The target is the type VI secretion system lipoprotein TssJ from Piscirickettsia salmonis.

Target sequence: MHLNVSATDHLNPDINRHPSPVVMYLYTMKQRELFDLANFKSLTNPSKTLDDSLVKSYIFEIYPGQAKALSLPLTKTENYIGIFAAYRKLPSENWKKVIDISTHPSSVTLTIKLDSNTMHINQ

Starting binder sequence: QPKRYTEKEATKVILEMLKDNGKDVSEKEVKKAVKMVSFDGEVSPAMVWVIFIKFLNGDKNVNLLKLRQ

Backbone model:
């Protein structure tokens, strides 16, 4: 799997409108259902929350204006990718994303763009 | 401003939190994780929590990645 991650210079502003870093969580999973049902707090402890569905966790601290490309290994048991970012102003909806990778596990390219308070993912 | 930890403070706090939860993790392993996530010699409270949970669960499949240059 190839990740292209980029963040705006105005990332995750604090109360004084200063940019700040954000933690991004990327989980690879056998099944998506526990991730879909989980709240934010429970997902910061993925092994307990996702139980046997969890295969790997990748945790990144992303800084304002940062851009990086990564290659991460995938196995045949990894069918879904769950992604969320720990913004200071977390929206009530659409704060987490799931990508189905069951048909293309080794050729997946994800472009992740971190805006001020929202995350955008394109395949 | 959010509280920032030095590498030493983060290591100490994580070891104390682990001990309070019945986990005896080596200082070396915690120091390694702290160095992986530090920025300009400091660690955010969010990453202190992340490291604590990683060791609390004994989770070998949690990968802390450094993306800065």

Every structure and every change in binding described here is a prediction, and none has been measured.

The starting binder is our first template, the design to beat. What happens if it takes V50->S in helix 3, with L64->V and L67->Y in its tail?

Result: Computed binding goes down. Binder V50 and L64 both rest against target I59, while binder L67 nestles among target F60, I62, K68 and L70. Smaller side chains may leave I59 less covered, but the candidate cannot be placed reliably, so that is only an inference.

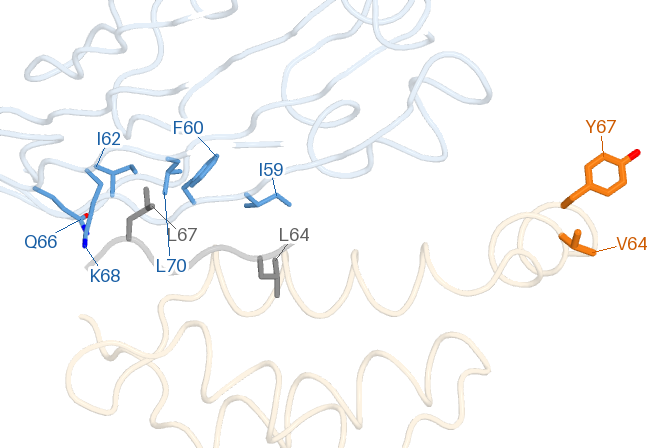
L67->Y and L64->V, overlaid on the template pose near target I59, F60 and L70, with old side chains gray, new ones orange and target residues blue. These views use one predicted model apiece and draw its polar contacts as dashes; the text follows the consensus of the predictions, so the two can differ.

How does the binder fare with W49->S in helix 3 and the loop substitutions D59->V and L65->W?

Result: This candidate scores below the template. Its pose is uncertain, but valine cannot make the side-chain hydrogen bond from binder D59 to target S47, and tryptophan may be too bulky where binder L65 meets target Y58 and F60. Binder W49 has no consistent contact to lose.

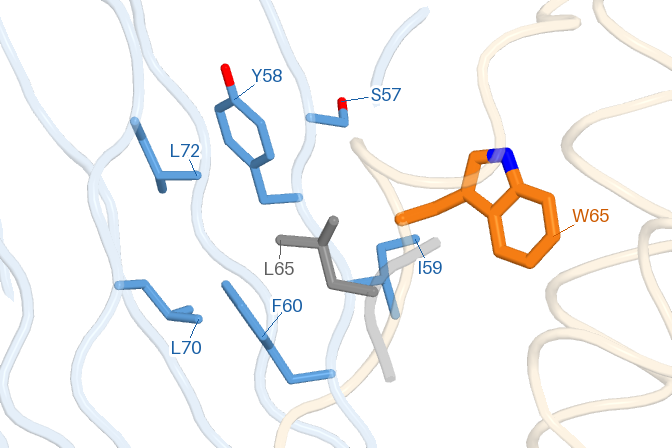
L65->W, overlaid on the template pose beside target Y58, F60 and L70.

What about A46->G in helix 3 together with V62->H in the tail?

Result: Predicted affinity is lower. Binder A46 only grazes target V23, and binder V62 lies against target S57 and I59. Glycine could loosen the helix and histidine could crowd the tail, though no dependable pose shows either.

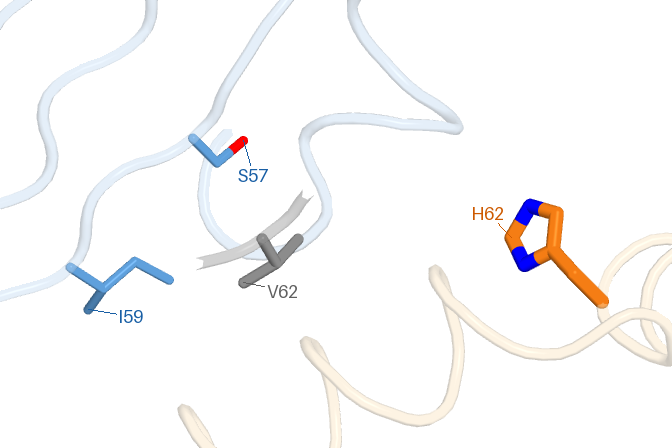
V62->H, overlaid on the template pose next to target S57 and I59.

Suppose we combine I53->D in helix 3 with L65->Q and L67->A in the tail?

Result: The calculation disfavors the set, and the pose is unresolved. Binder I53 only brushes target T44, but the two leucines cover a greasy patch around target F60. Polar glutamine and tiny alanine would probably cover it poorly.

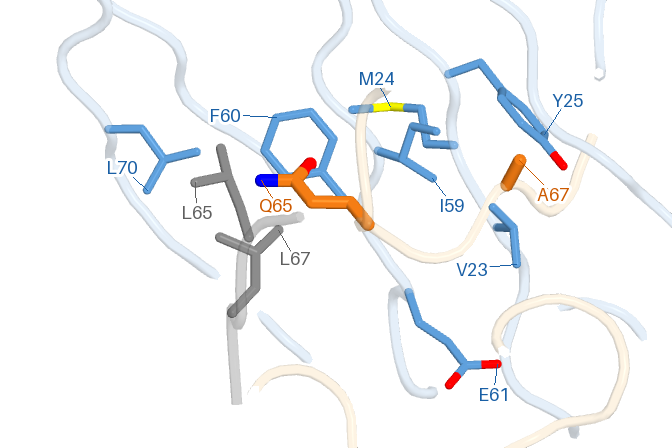
L67->A and L65->Q, overlaid on the template pose near target I59, F60 and L70.

What do the conservative substitutions F39->Y, in a loop, and V50->I, in helix 3, achieve?

Result: They are predicted to be damaging. Binder F39 leans on target Y63, and binder V50 on target I59. An extra hydroxyl or methyl may not fit, but with the pose in doubt, the contacts offer no firm explanation.

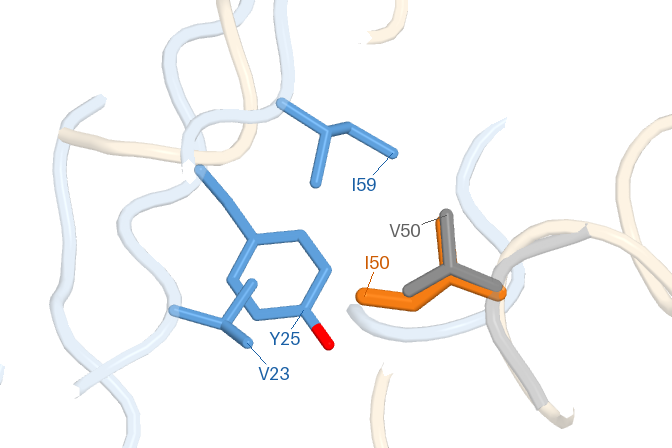
V50->I, overlaid on the template pose near target V23, Y25 and I59.

Where do N61->Y, N63->K and R68->K, all toward the binder's C-terminus, take us?

Result: Computed binding falls. Binder N61 pairs backbone to backbone with target S57, and binder N63 with target S57 and I59, while binder R68 hardly reaches the target. New side chains could disturb this strand-like pairing indirectly, although the candidate's placement is too uncertain to tell.

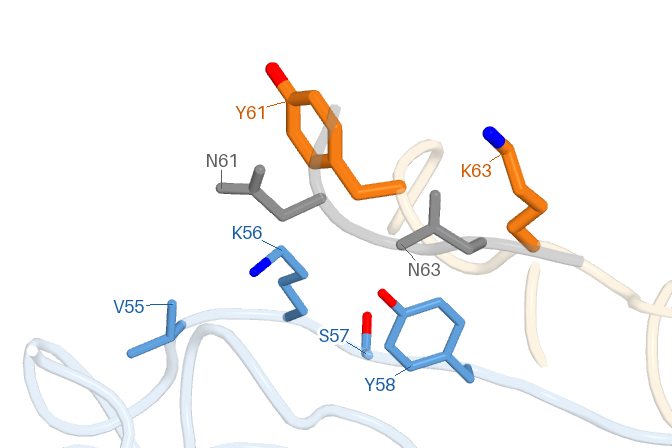
N63->K and N61->Y beside target K56, S57 and Y58.

What follows from R4->F near the N-terminus, V50->A in helix 3 and L65->I in the tail?

Result: The candidate scores above the template and replaces it. Binder F4 now grazes target Y63, and binder A50 keeps just a light touch on target I59. Binder I65 gives up contact with target Y58 but keeps F60, and its backbone bonds to target E61 as well as I59. Target E61 also gains a salt bridge from binder K66 and a backbone bond from binder L67, which leaves target Q66 and L70. Isoleucine favors extended backbones and may help this pairing, but no substitution is tested alone.

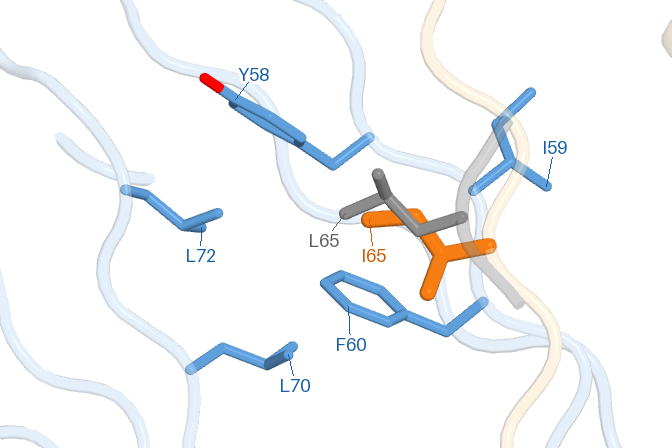
L65->I among target Y58, I59, F60 and L70.

With F4, A50 and I65 in the template, what do L64->I, I65->L and Q69->I do to the tail?

Result: Predicted affinity is much lower, and no trustworthy pose emerges. Binder L64 contacts target I59, binder I65 pairs with the target strand, and binder Q69 holds target Q66. Leucine and isoleucine are isomers, so branching may matter here, though replacing the polar Q69 could also be responsible.

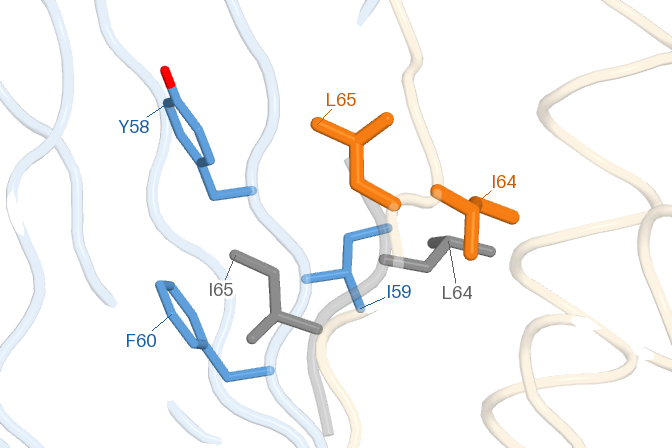
I65->L and L64->I, overlaid on the template pose along target Y58, I59 and F60.

How does the calculation treat S44->P just before helix 3, I53->S within it and R68->K in the tail?

Result: It disfavors them. In the template, binder S44 hydrogen-bonds to target E61, binder I53 touches target N45, and binder R68 lies against and hydrogen-bonds to target Y63. The new pose is unclear, but proline has no hydrogen-bond donor, a plausible cost beside a glutamate.

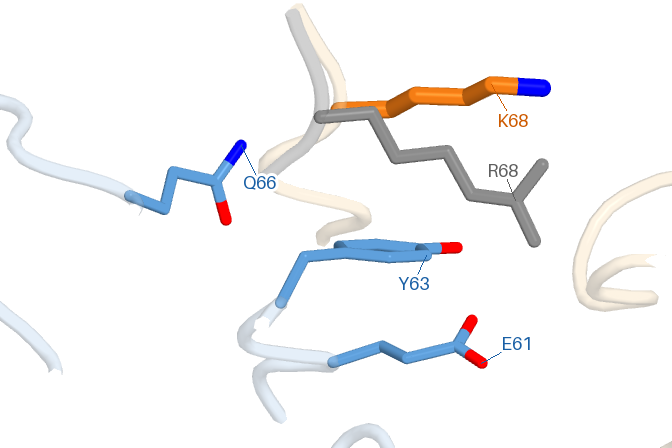
R68->K near target E61, Y63 and Q66.

Next, what of A46->V and M47->R in helix 3, plus K66->R in the tail?

Result: Computed binding drops sharply. Binder A46 sits against target V23, while binder M47 and K66 both meet target E61, the lysine through a salt bridge. Arginine might seem a natural partner for glutamate, yet the larger side chains may crowd this spot. Without a reliable pose, that remains conjecture.

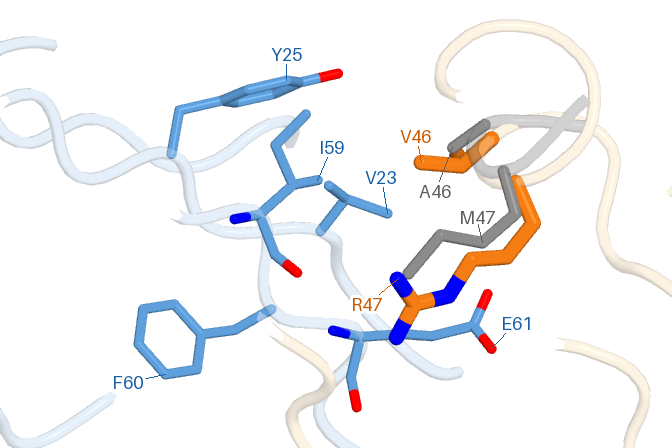
A46->V and M47->R, overlaid on the template pose near target V23, I59 and E61.

What happens at the binder's N-terminus with Q1->M and F4->T?

Result: The pair scores below the template. Methionine cannot reproduce a side-chain hydrogen bond between binder Q1 and target D14, and threonine lacks the ring that brushes target Y63. Either loss could count, but the candidate's position is unsettled.

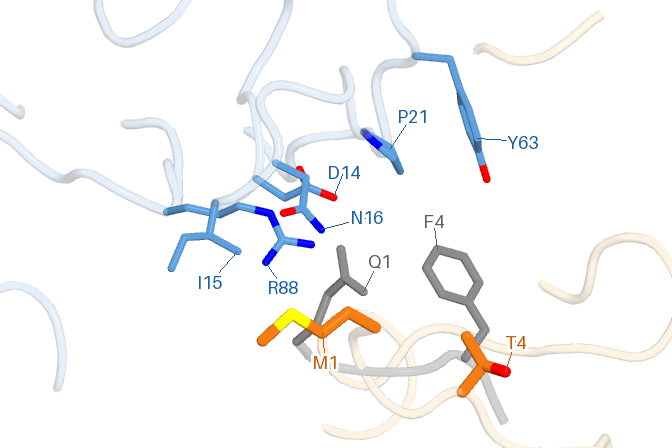
Q1->M and F4->T near target D14, P21 and Y63.

How do the loop substitutions P2->I, V62->T and R68->G fare?

Result: Predicted affinity is lower. Binder I2 just reaches target R88, and binder T62 adds target I59 to the valine's contact with S57. However, binder G68 loses the arginine's hold on target Y63, the salt bridge from binder K66 breaks, and binder L67 and Q69 lose backbone bonds. A more flexible tail may outweigh the packing gained elsewhere.

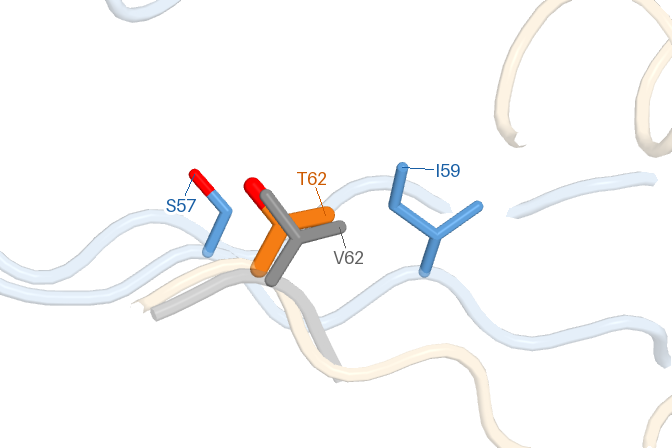
V62->T next to target S57 and I59.

What if V62->T comes instead with F39->R and N63->E, also in loops?

Result: Computed binding goes up greatly, and this becomes the template. The pose shifts. Binder R39 lies against target Y63, where the phenylalanine no longer had a steady contact. Binder T62 hydrogen-bonds to target S57 and touches Y58 and I59, plausibly because threonine offers both a hydroxyl and a methyl. Binder E63 keeps the backbone pairing, and binder M47 gains target V23 and I59, while helix 3 loses some contacts with target N45 and S47. Since T62 also appears in the previous candidate, its value seems to depend on its company.

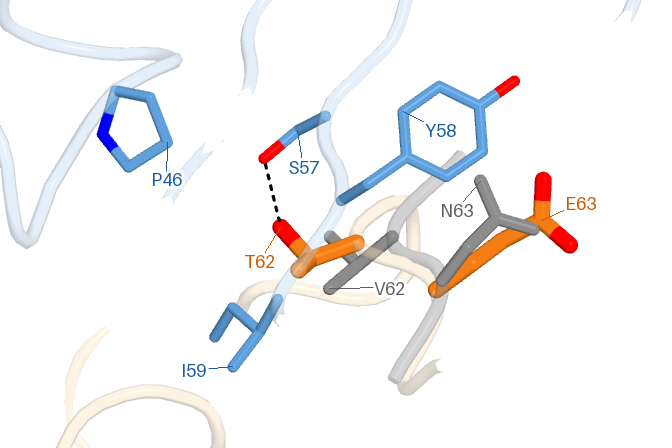
N63->E and V62->T beside target S57, Y58 and I59.

Now that R39, T62 and E63 are carried forward, what comes of R39->K, T62->S and E63->S?

Result: The candidate scores far below the template, with no credible pose. Binder R39 rests on target Y63, and binder T62 and E63 both touch target Y58. Lysine keeps the charge and serine the threonine's hydroxyl, so the flat guanidinium, the methyl or the glutamate's length may be what is missed.

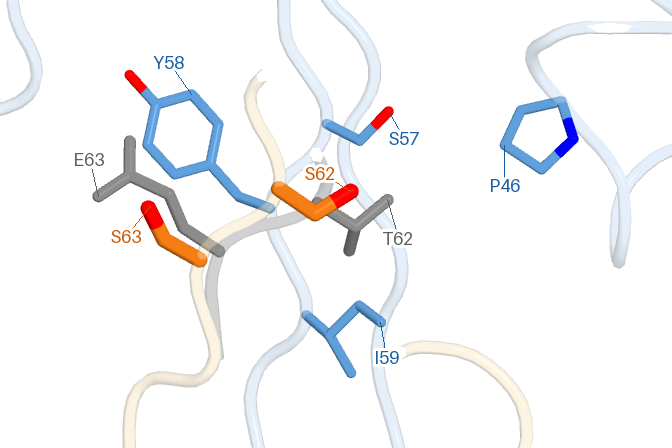
E63->S and T62->S near target S57, Y58 and I59.

What is the effect of P2->E near the N-terminus and N57->D in helix 3?

Result: They are predicted to be severely damaging. Binder P2 has no regular partner, but binder N57 hydrogen-bonds to the backbone of target T44 and touches N45. If its amide is the donor, aspartate cannot stand in, though the pose is too doubtful to confirm this.

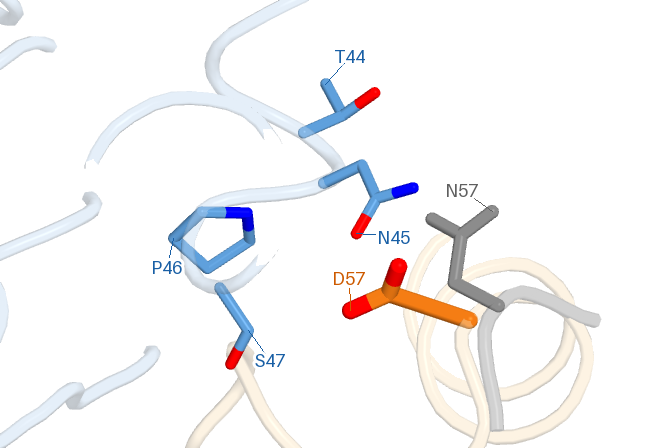
N57->D, overlaid on the template pose by target T44, N45 and S47.

And M17->R in helix 1, with A46->S in helix 3?

Result: The calculation favors the pair, and both enter the template. Binder position 17 stays clear of the target, and binder S46 grazes target V23 just as alanine does. Binder I53 gains target T44, while binder I65 and L67 lose contact with target F60 and Q66, respectively. These contacts do not explain the gain.

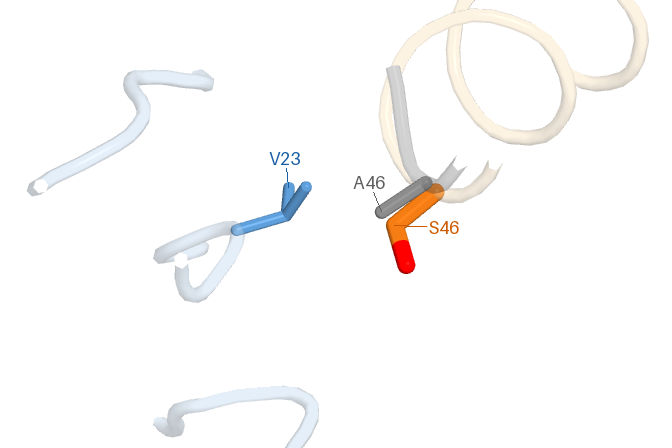
A46->S beside target V23.

What do S44->W before helix 3, and R68->W and Q69->R in the tail, bring?

Result: Predicted affinity is far lower. Binder W44 trades the serine's hydrogen bond to target E61 for contact with target S20 and P21. Binder W68 meets target Y63 but loses the backbone bond to target K68, which binder position 69 still only skims. Binder F4 loses target P21 and Y63, and binder M47 loses V23, suggesting that the tryptophans displace useful contacts.

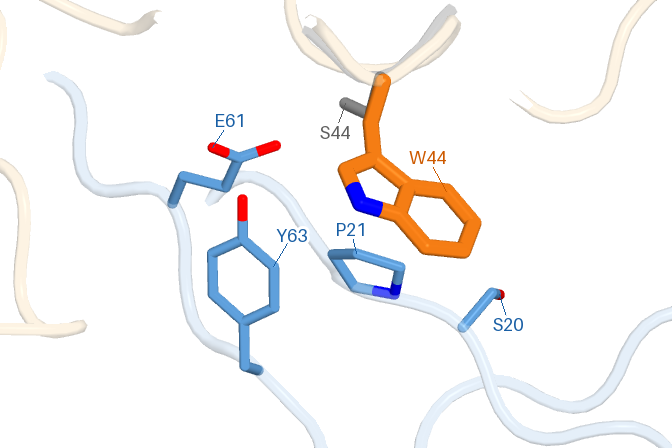
S44->W near target S20, P21 and E61.

The best design is therefore the template carrying R4->F, M17->R, F39->R, A46->S, V50->A, V62->T, N63->E and L65->I. It scores far above the start, and its modelled interface is confident.

Final binder sequence: QPKFYTEKEATKVILERLKDNGKDVSEKEVKKAVKMVSRDGEVSPSMVWAIFIKFLNGDKNTELIKLRQ

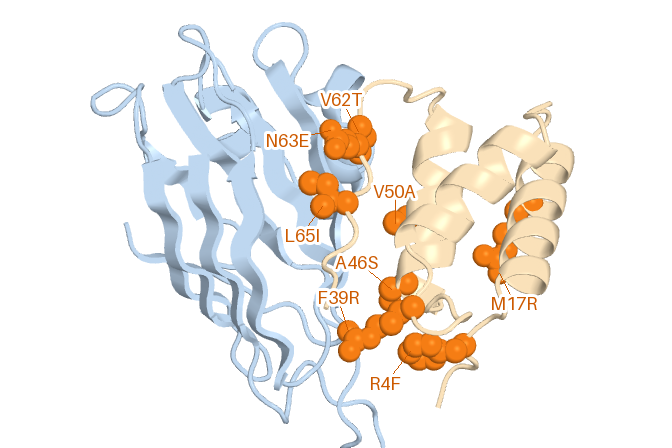
The final complex, with the target pale blue, the binder pale orange and side chains that differ from the start as orange spheres.

So what does TssJ want from a binder? The predictions favor an extended tail whose backbone, at binder positions 63 and 65, pairs with target S57 and I59. They favor threonine at binder 62, accompanied by E63 and R39, and aliphatic side chains at binder 64, 65 and 67 to cover target Y58, I59, F60, I62 and L70.

Around the tail, the favored binder sets F4 and R39 against target Y63, flexible M47 across target V23 and I59, and a small hydrogen-bond donor, S44, beside target E61. Binder W49, I53 and the neutral amide of N57 meet target T44.

The predictions argue against shrinking the tail's side chains, putting proline or tryptophan at binder 44, crowding binder 46 and 47, or placing an acid at binder 57. Because every candidate combines substitutions, each of these preferences is an inference.